# Changing a nanobody against Babesia prefoldin subunit 6

The target was prefoldin subunit 6 from Babesia: MEALVVEVNALRQQYRDVAAAHSQLLTQQNECTTELEILEDDAKIYKSTGPILTTQSKSDAMMTITKRMEYIAAELEKKSDAMTSLQKSIEDKCRKLDASSAQQNIARSN

The starting nanobody, numbered sequentially along its chain, was: QVQLQESGGGLVQAGGSLRLSCAASGSDFIIDMMGWYRQAPGKQRELVAAIFPSGTTSYANSVKGRFTISRDNAANTVYLQMNSLKPEDTAVYYCNVIADDEDVGFGRYWGQGTQVTVSS

Predicted structure:
């Protein structure tokens, strides 16, 4: 009974930590999306010019952002899976705790 | 220059489904990230889903579990399967790719958009 309560509380803390990390990743994803949207890409302008960024410089920036977005997307999936798994574990242990509590209540009723 | 053509939009009742397609065409290009954006009247354009060359996917929280993005690399085509549609999904949906086009260069390319309208 006591050990089961400790386990449930530890799992709930783990869930909160993962959820916080997931929220931070969502913020980072939005920032990457914004950075990507700010980058205008018109190869005619870059090919014809001296007055703007080189095509190579713009390409490097976009490639860096897309690789970061891919990493963040993969991390978000991992955190979502962990949250789902933790929710199931918490539910299962709470079910056991309820069953144990019902047994104790029956014994105490005399 | 890479050109994008969306299809599959239309009018559908709430709870229904639509499948959007976007084919990239042109000569001498290599596609990286593919995605779908949407813009509802009076709102900013927002990312709905993205799929990377690795197959990794990303979804806006509002569509997670209802929408599925996929790509056919041989056909240079990206798809969006939209299930359990809600009136708030009503928007113009834009195909977007990041690609290296030999004539225009590495950049971000947009389709013309396809209207999706979800009635209650």
């Amino acid at each position: 009974m006591e050990a089961l309560v400790v386990e449930v509380n530890a799992l709930r803390q783990q869930y909160r930590d993962v959820a916080a990390a997931h929220s931070q990743l969502l913020t980072q994803q939005n920032e990457c999306t914004t950075e990507l949207e700010i980058l205008e890409d018109d190869a005619k302008i870059y090919k014809s010019t001296g007055p703007i960024l080189t095509t190579q410089s713009k390409s490097d920036a976009m490639m860096t952002i897309t690789k970061r977005m891919e990493y963040i997307a993969a991390e978000l999936e991992k955190k979502s899976d962990a949250m789902t798994s933790l929710q199931k574990s918490i539910e299962d242990k709470c079910r056991k705790l309820d069953a144990s509590s019902a047994q104790q209540n029956i014994a105490r009723s005399n | 220059q890479v050109q994008l053509q969306e299809s599959g939009g239309g009018l559908v009742q709430a709870g229904g489904s639509l499948r959007l397609s976007c084919a990239a065409s042109g000569s001498d290009f290599i596609i990286d990230m593919m995605g779908w954006y949407r813009q509802a009247p009076g709102k900013q354009r927002e990312l709905v889903a993205a799929i990377f060359p690795s197959g990794t996917t990303s979804y806006a929280n509002s569509v997670k579990g209802r929408f599925t993005i996929s790509r056919d690399n041989a056909a240079n085509t990206v798809y969006l399967q939209m299930n359990s549609l809600k009136p708030e999904d009503t928007a113009v949906y834009y195909c977007n790719v990041i690609a290296d086009d030999e004539d225009v260069g590495f950049g971000r390319y947009w389709g013309q958009g396809t209207q999706v309208t979800v009635s209650s």

Every structure and effect here was computed rather than measured, with each outcome drawn from a comparison of predicted interfaces.

Step 1. Following D32L in the binder's CDR1, predicted affinity for the target stayed about level with that of the starting design, which remained the parent sequence. Aspartate only grazed target T66, and leucine did the same. With so little contact, exchanging a charge for a hydrophobic group apparently mattered little.

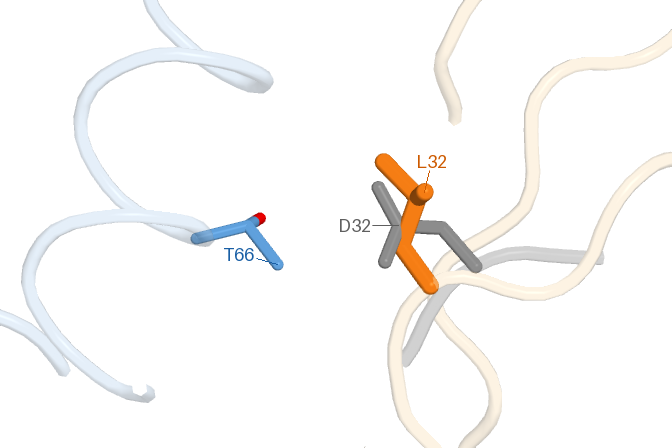
D32L beside target T66, with the old side chain in gray, the new one in orange and the target in blue. In every panel, a dashed line is a polar contact in that particular model; the description keeps to bonds found in a majority of the models.

Step 2. Relative to the parent sequence, S54N and S58T in CDR2, with I98G in CDR3, made the nanobody a poorer predicted binder. The serines had hydrogen-bonded to target E70 and Q29, respectively, while I98 had rested against target L36, M62 and T66. The variant could not be placed reliably on the target. Glycine may have left a hydrophobic patch uncovered, but the three changes were tested and dropped together.

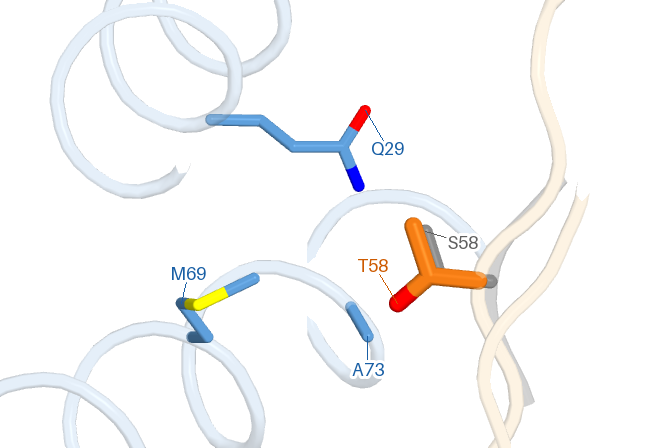
S58T overlaid on the parent pose, near target Q29, M69 and A73.

Step 3. Next to the parent sequence, the S58H variant was predicted to bind worse, and it was set aside. Serine had offered a small hydroxyl to target Q29. No dependable pose emerged with histidine, whose ring may have been too bulky to preserve that hydrogen bond.

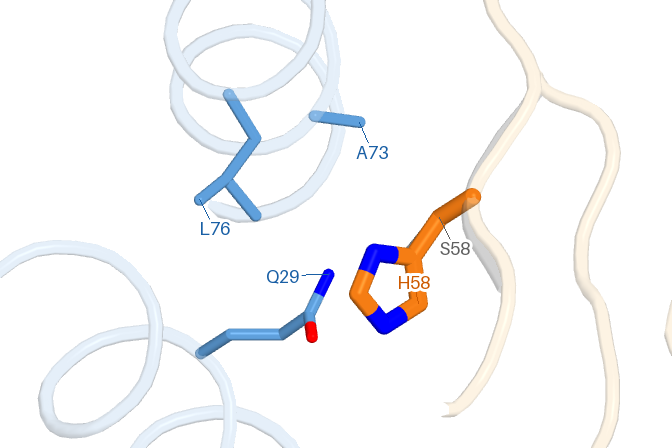
S58H overlaid on the parent pose, near target Q29, A73 and L76.

Step 4. F52V in CDR2 yielded a binder expected to grip the target less firmly than the parent sequence did. Phenylalanine had lain against M69 and E70 on a target helix. The variant's placement was uncertain, but valine, though also hydrophobic, probably could not cover the same surface. F52 stayed.

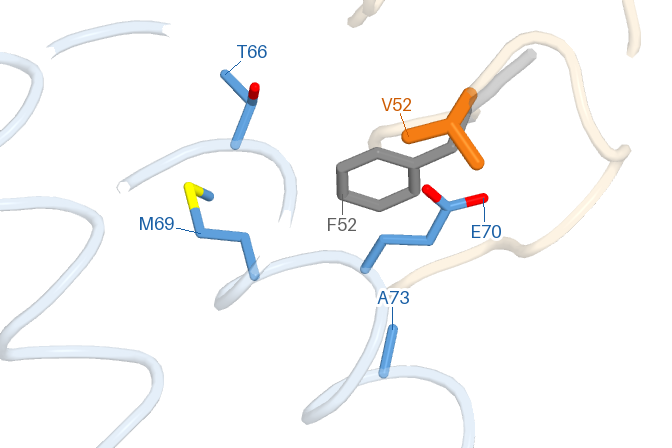
F52V overlaid on the parent pose, near target T66, M69, E70 and A73.

Step 5. The variant with F52L and the CDR3 changes G107R and R108D seemed, in the prediction, to bind less strongly than the parent sequence and was discarded. F52 had covered target M69 and E70, G107 had brushed target M62, and R108 had leaned on target L36 and M62. The changes removed a ring, enlarged a glycine and reversed a charge all at once. No trustworthy pose resulted, and their effects could not be separated.

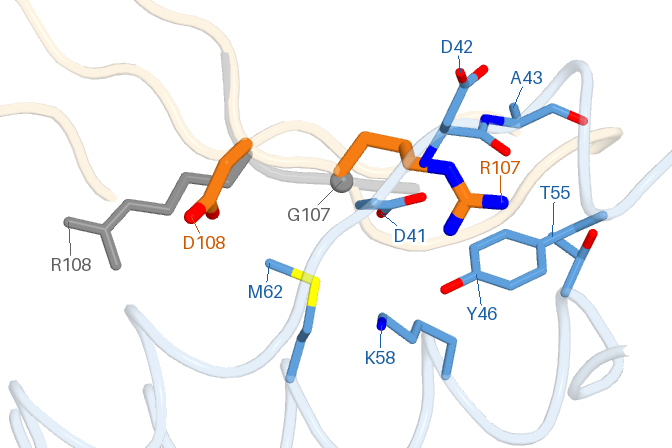
R108D and G107R overlaid on the parent pose, with target D41, K58 and M62.

Step 6. After F106W in CDR3, computed affinity fell below that of the parent sequence, so the change was not kept. Phenylalanine had nestled against target S59, M62 and M63. The tryptophan variant found no clear binding position, perhaps because its double ring was too large for this patch.

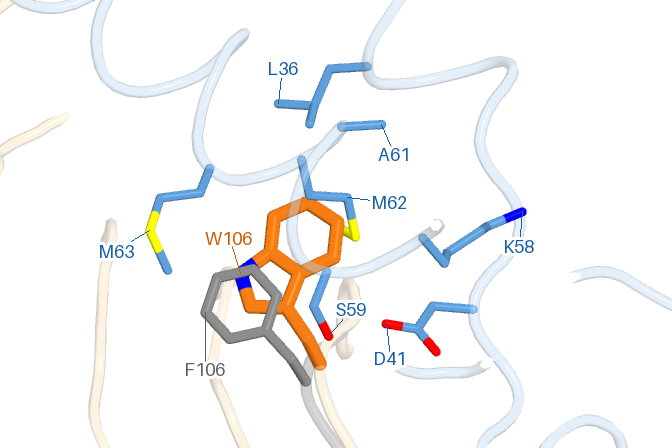
F106W overlaid on the parent pose, near target S59, M62 and M63.

Step 7. Together, D103Y, F106L and R108K in CDR3 made the nanobody a poorer modelled binder than the parent sequence, and all were dropped. D103 had made no lasting contact, whereas F106 and R108 had both pressed on target M62. Disturbing that shared packing was a plausible cause, although the new contacts could not be established.

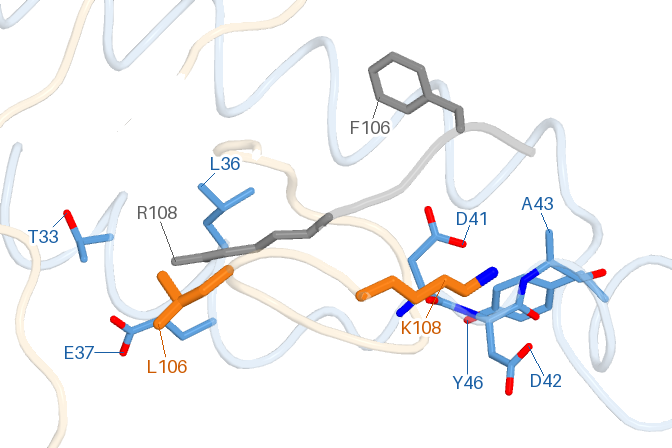
F106L and R108K overlaid on the parent pose, with target L36, E37 and D41.

Step 8. Next to the parent sequence, the F106V variant was predicted to bind better, and it became the new parent sequence. Valine retained the packing against target S59, M62 and M63, and a backbone hydrogen bond to S59 appeared. A compact hydrophobic side chain may have let the loop settle closer while still suiting the methionines, which would also fit the loss with tryptophan.

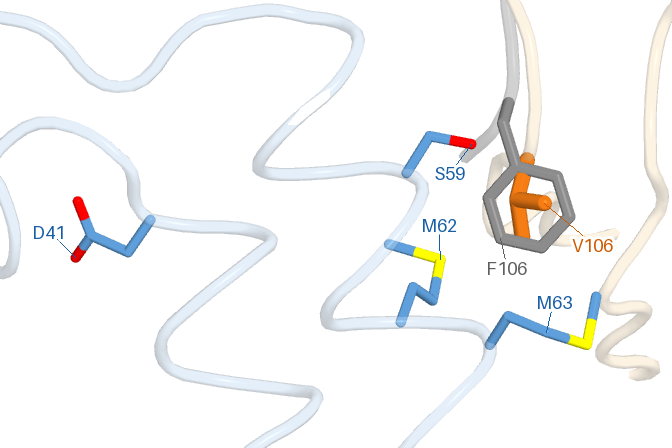
F106V with target D41, S59, M62 and M63.

Step 9. R108K yielded a binder predicted to grip the target far less firmly than the parent sequence did, and it was rejected. In this parent, R108 formed a salt bridge with target E40 as well as touching target L36 and M62. Lysine preserved the charge but gave no reliable pose. Charge alone thus seemed insufficient, and arginine's reach or its broad hydrogen-bonding tip may have mattered.

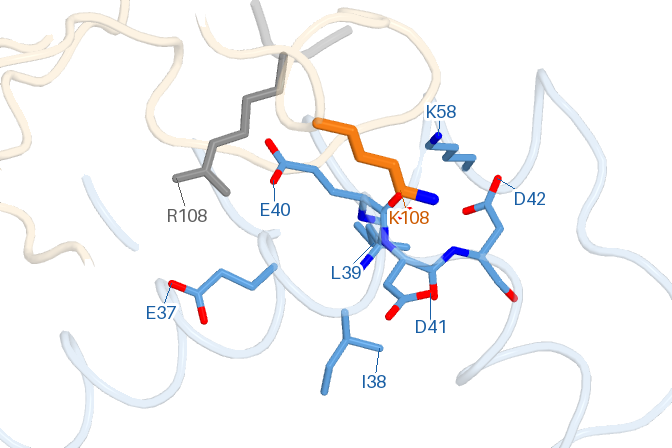
R108K overlaid on the parent pose, near target E37, E40 and D41.

Step 10. The variant combining F52Y, I98L and G107S appeared in the model to bind less strongly than the parent sequence and was not retained. F52 had contacted target T66, M69 and E70, I98 had met target L36 and M62, and G107 had skimmed M62. Even these modest changes in shape may have spoiled a close fit, but the pose was unresolved and no one change could be blamed.

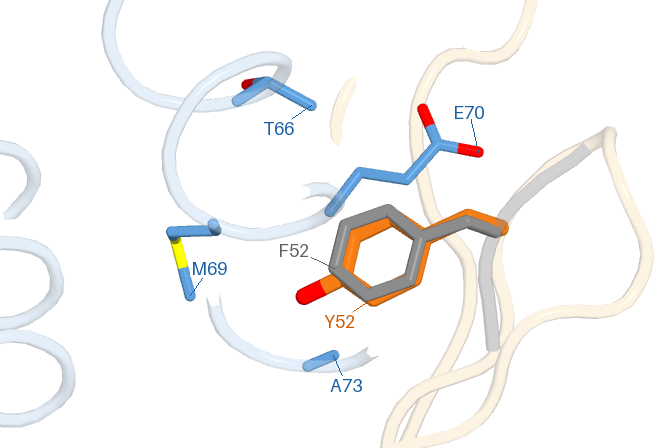
F52Y overlaid on the parent pose, near target T66, M69 and E70.

Step 11. Following F52R, predicted affinity decreased sharply from that of the parent sequence, so phenylalanine stayed. Its ring had spread across target T66, M69 and E70. Arginine could in principle pair with that glutamate, yet no convincing complex formed. As with valine, the result suggested that this site favored a broad nonpolar face.

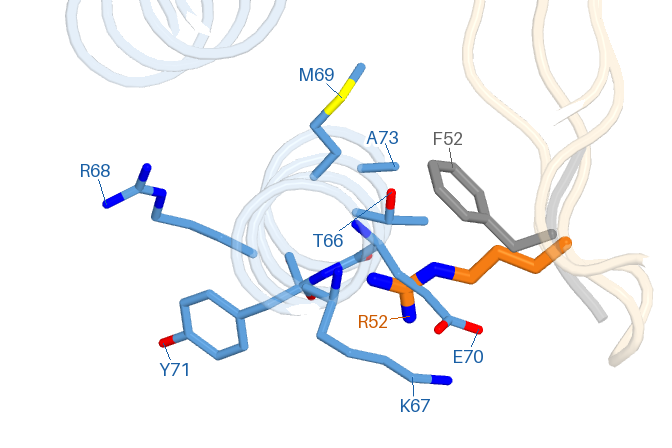
F52R overlaid on the parent pose, near target T66, M69 and E70.

Step 12. Relative to the parent sequence, which now carried V106, D32L made the nanobody a better predicted binder, and the change was carried forward. Here position 32 lay against target M63 both before and after the change, and leucine is a more natural partner for methionine than a charged aspartate. Binder D100 also gained contact with M63, while binder M33, R108 and W110 lost packing on target M69, M62 and E40, respectively. The same change had been neutral in step 1, so F106V had probably brought position 32 to where hydrophobicity could help.

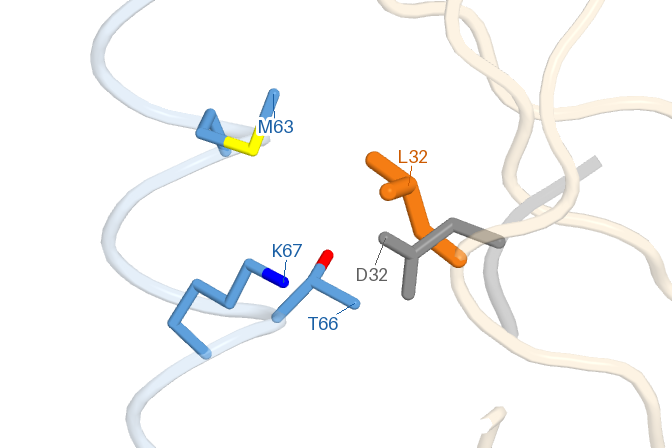
D32L with target M63, T66 and K67.

Step 13. Beside the parent sequence, the R108Q variant was predicted to bind far worse, and it was set aside. Arginine had formed a salt bridge with target E40, which neutral glutamine could not reproduce. That loss may have mattered in this background, though the variant had no credible pose to inspect.

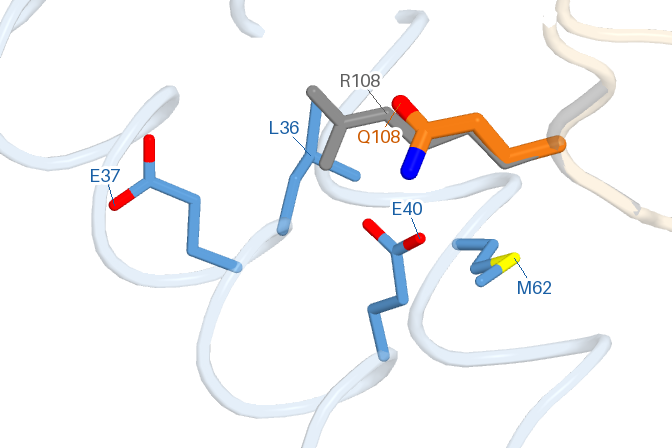
R108Q overlaid on the parent pose, near target L36, E37, E40 and M62.

Step 14. Combining I30T in CDR1 with S58T and R108Q yielded a binder expected to grip the target more firmly than the parent sequence, which it replaced. T58 kept the hydrogen bond to target Q29 and, with an extra methyl group, added packing on target A73. Q108 hydrogen-bonded to target E40 in place of the salt bridge, while position 30 made no stable contact in either form. Elsewhere, binder M33 regained target M69, framework Y37 met target T33, and framework R45 formed a salt bridge with target E37, although binder D100 lost target M63. Since R108Q alone had fared badly, one or both threonines apparently compensated for it or altered its effect.

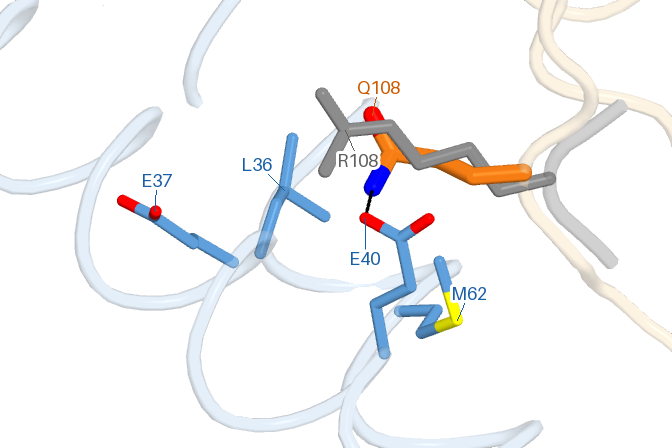
R108Q with target L36, E37, E40 and M62.

Step 15. With P53S, T56I and T57K in CDR2, the modelled variant seemed to bind about as strongly as the parent sequence, which was retained. Serine lost proline's faint contact with target E70, isoleucine added E70 to the existing packing on target A73 and A74, and position 57 still only grazed A73. Binder M33 and I98 lost contact with target M69 and L36, respectively, so gains and losses may have cancelled.

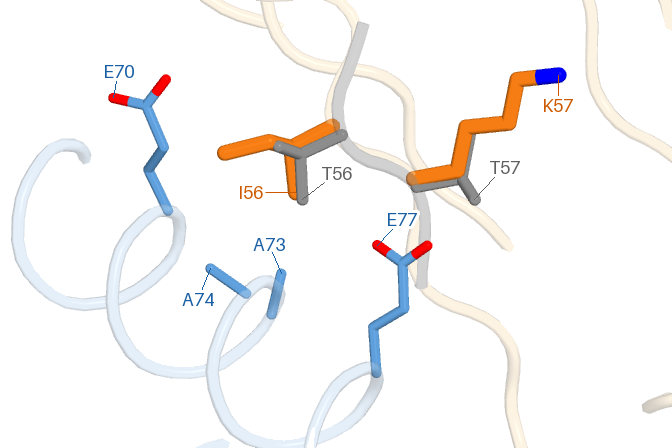
T56I and T57K with target E70, A73, A74 and E77.

Step 16. Following T56I alone, predicted affinity was maintained at about the level of the parent sequence, and the change was not adopted. Both side chains sat against target A73 and A74. Both are beta-branched, and the small alanines apparently offered little reward for a larger hydrophobic group.

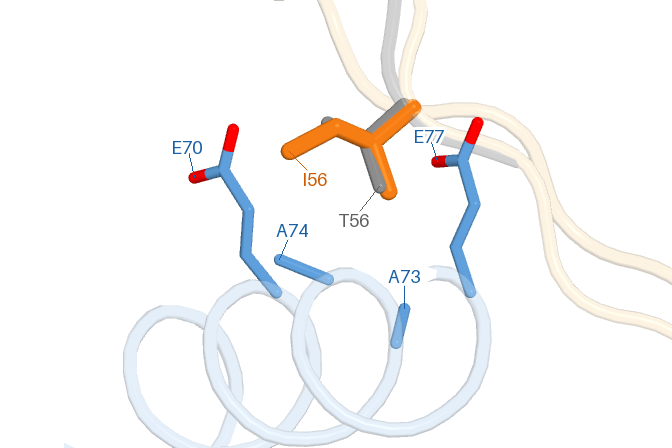
T56I with target E70, A73, A74 and E77.

Step 17. Relative to the parent sequence, T57K alone left the nanobody a roughly equivalent predicted binder, and threonine stayed. Lysine brushed target E77 in addition to A73 but formed no salt bridge, and the one between binder R45 and target E37 was lost. Position 57 was probably too peripheral for the added charge to help.

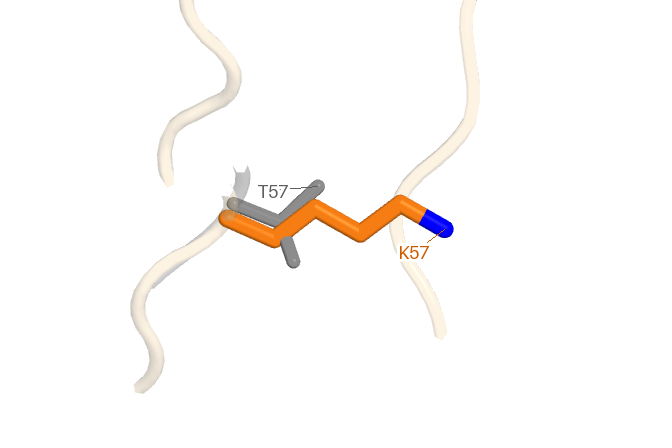
T57K, with no target residue close enough to be drawn.

The best design came from step 14 and carried I30T, D32L, S58T, F106V and R108Q. It was predicted to bind far better than the starting nanobody, with moderate confidence in its modelled interface.

Its sequence was: QVQLQESGGGLVQAGGSLRLSCAASGSDFTILMMGWYRQAPGKQRELVAAIFPSGTTTYANSVKGRFTISRDNAANTVYLQMNSLKPEDTAVYYCNVIADDEDVGVGQYWGQGTQVTVSS

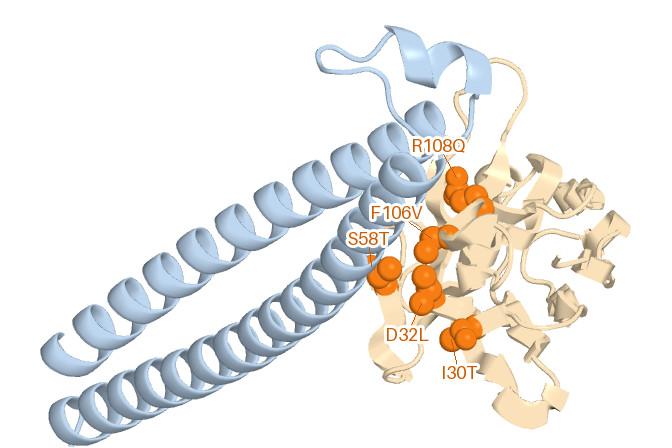
The whole final complex, with the target in pale blue, the binder in pale orange and the side chains that differ from the start as orange spheres.

The predictions favored a binder that covered the target's methionine-rich helical face with hydrophobic side chains of suitable size. These were a compact valine at 106 against target S59, M62 and M63, a leucine at 32 against M63 once that valine was present, and a phenylalanine at 52 against target M69, E70 and A73. Binder I98 covered target L36 and T66, although it was never changed alone.

Around that core, the favored design used small hydroxyl side chains at 54 and 58 to reach target E70 and Q29. Position 108 supplied a partner for target E40, either arginine or, alongside T30 and T58, glutamine. The binder's framework contributed too, with Y37 and L47 on target T33, R45 on target E37, K64 on target S80 and W110 on target E40.

The predictions argued against valine or arginine at binder position 52, histidine at 58, tryptophan at 106, and lysine or an unaccompanied glutamine at 108. Extra hydrophobicity at 56 or a positive charge at 57 brought no predicted gain.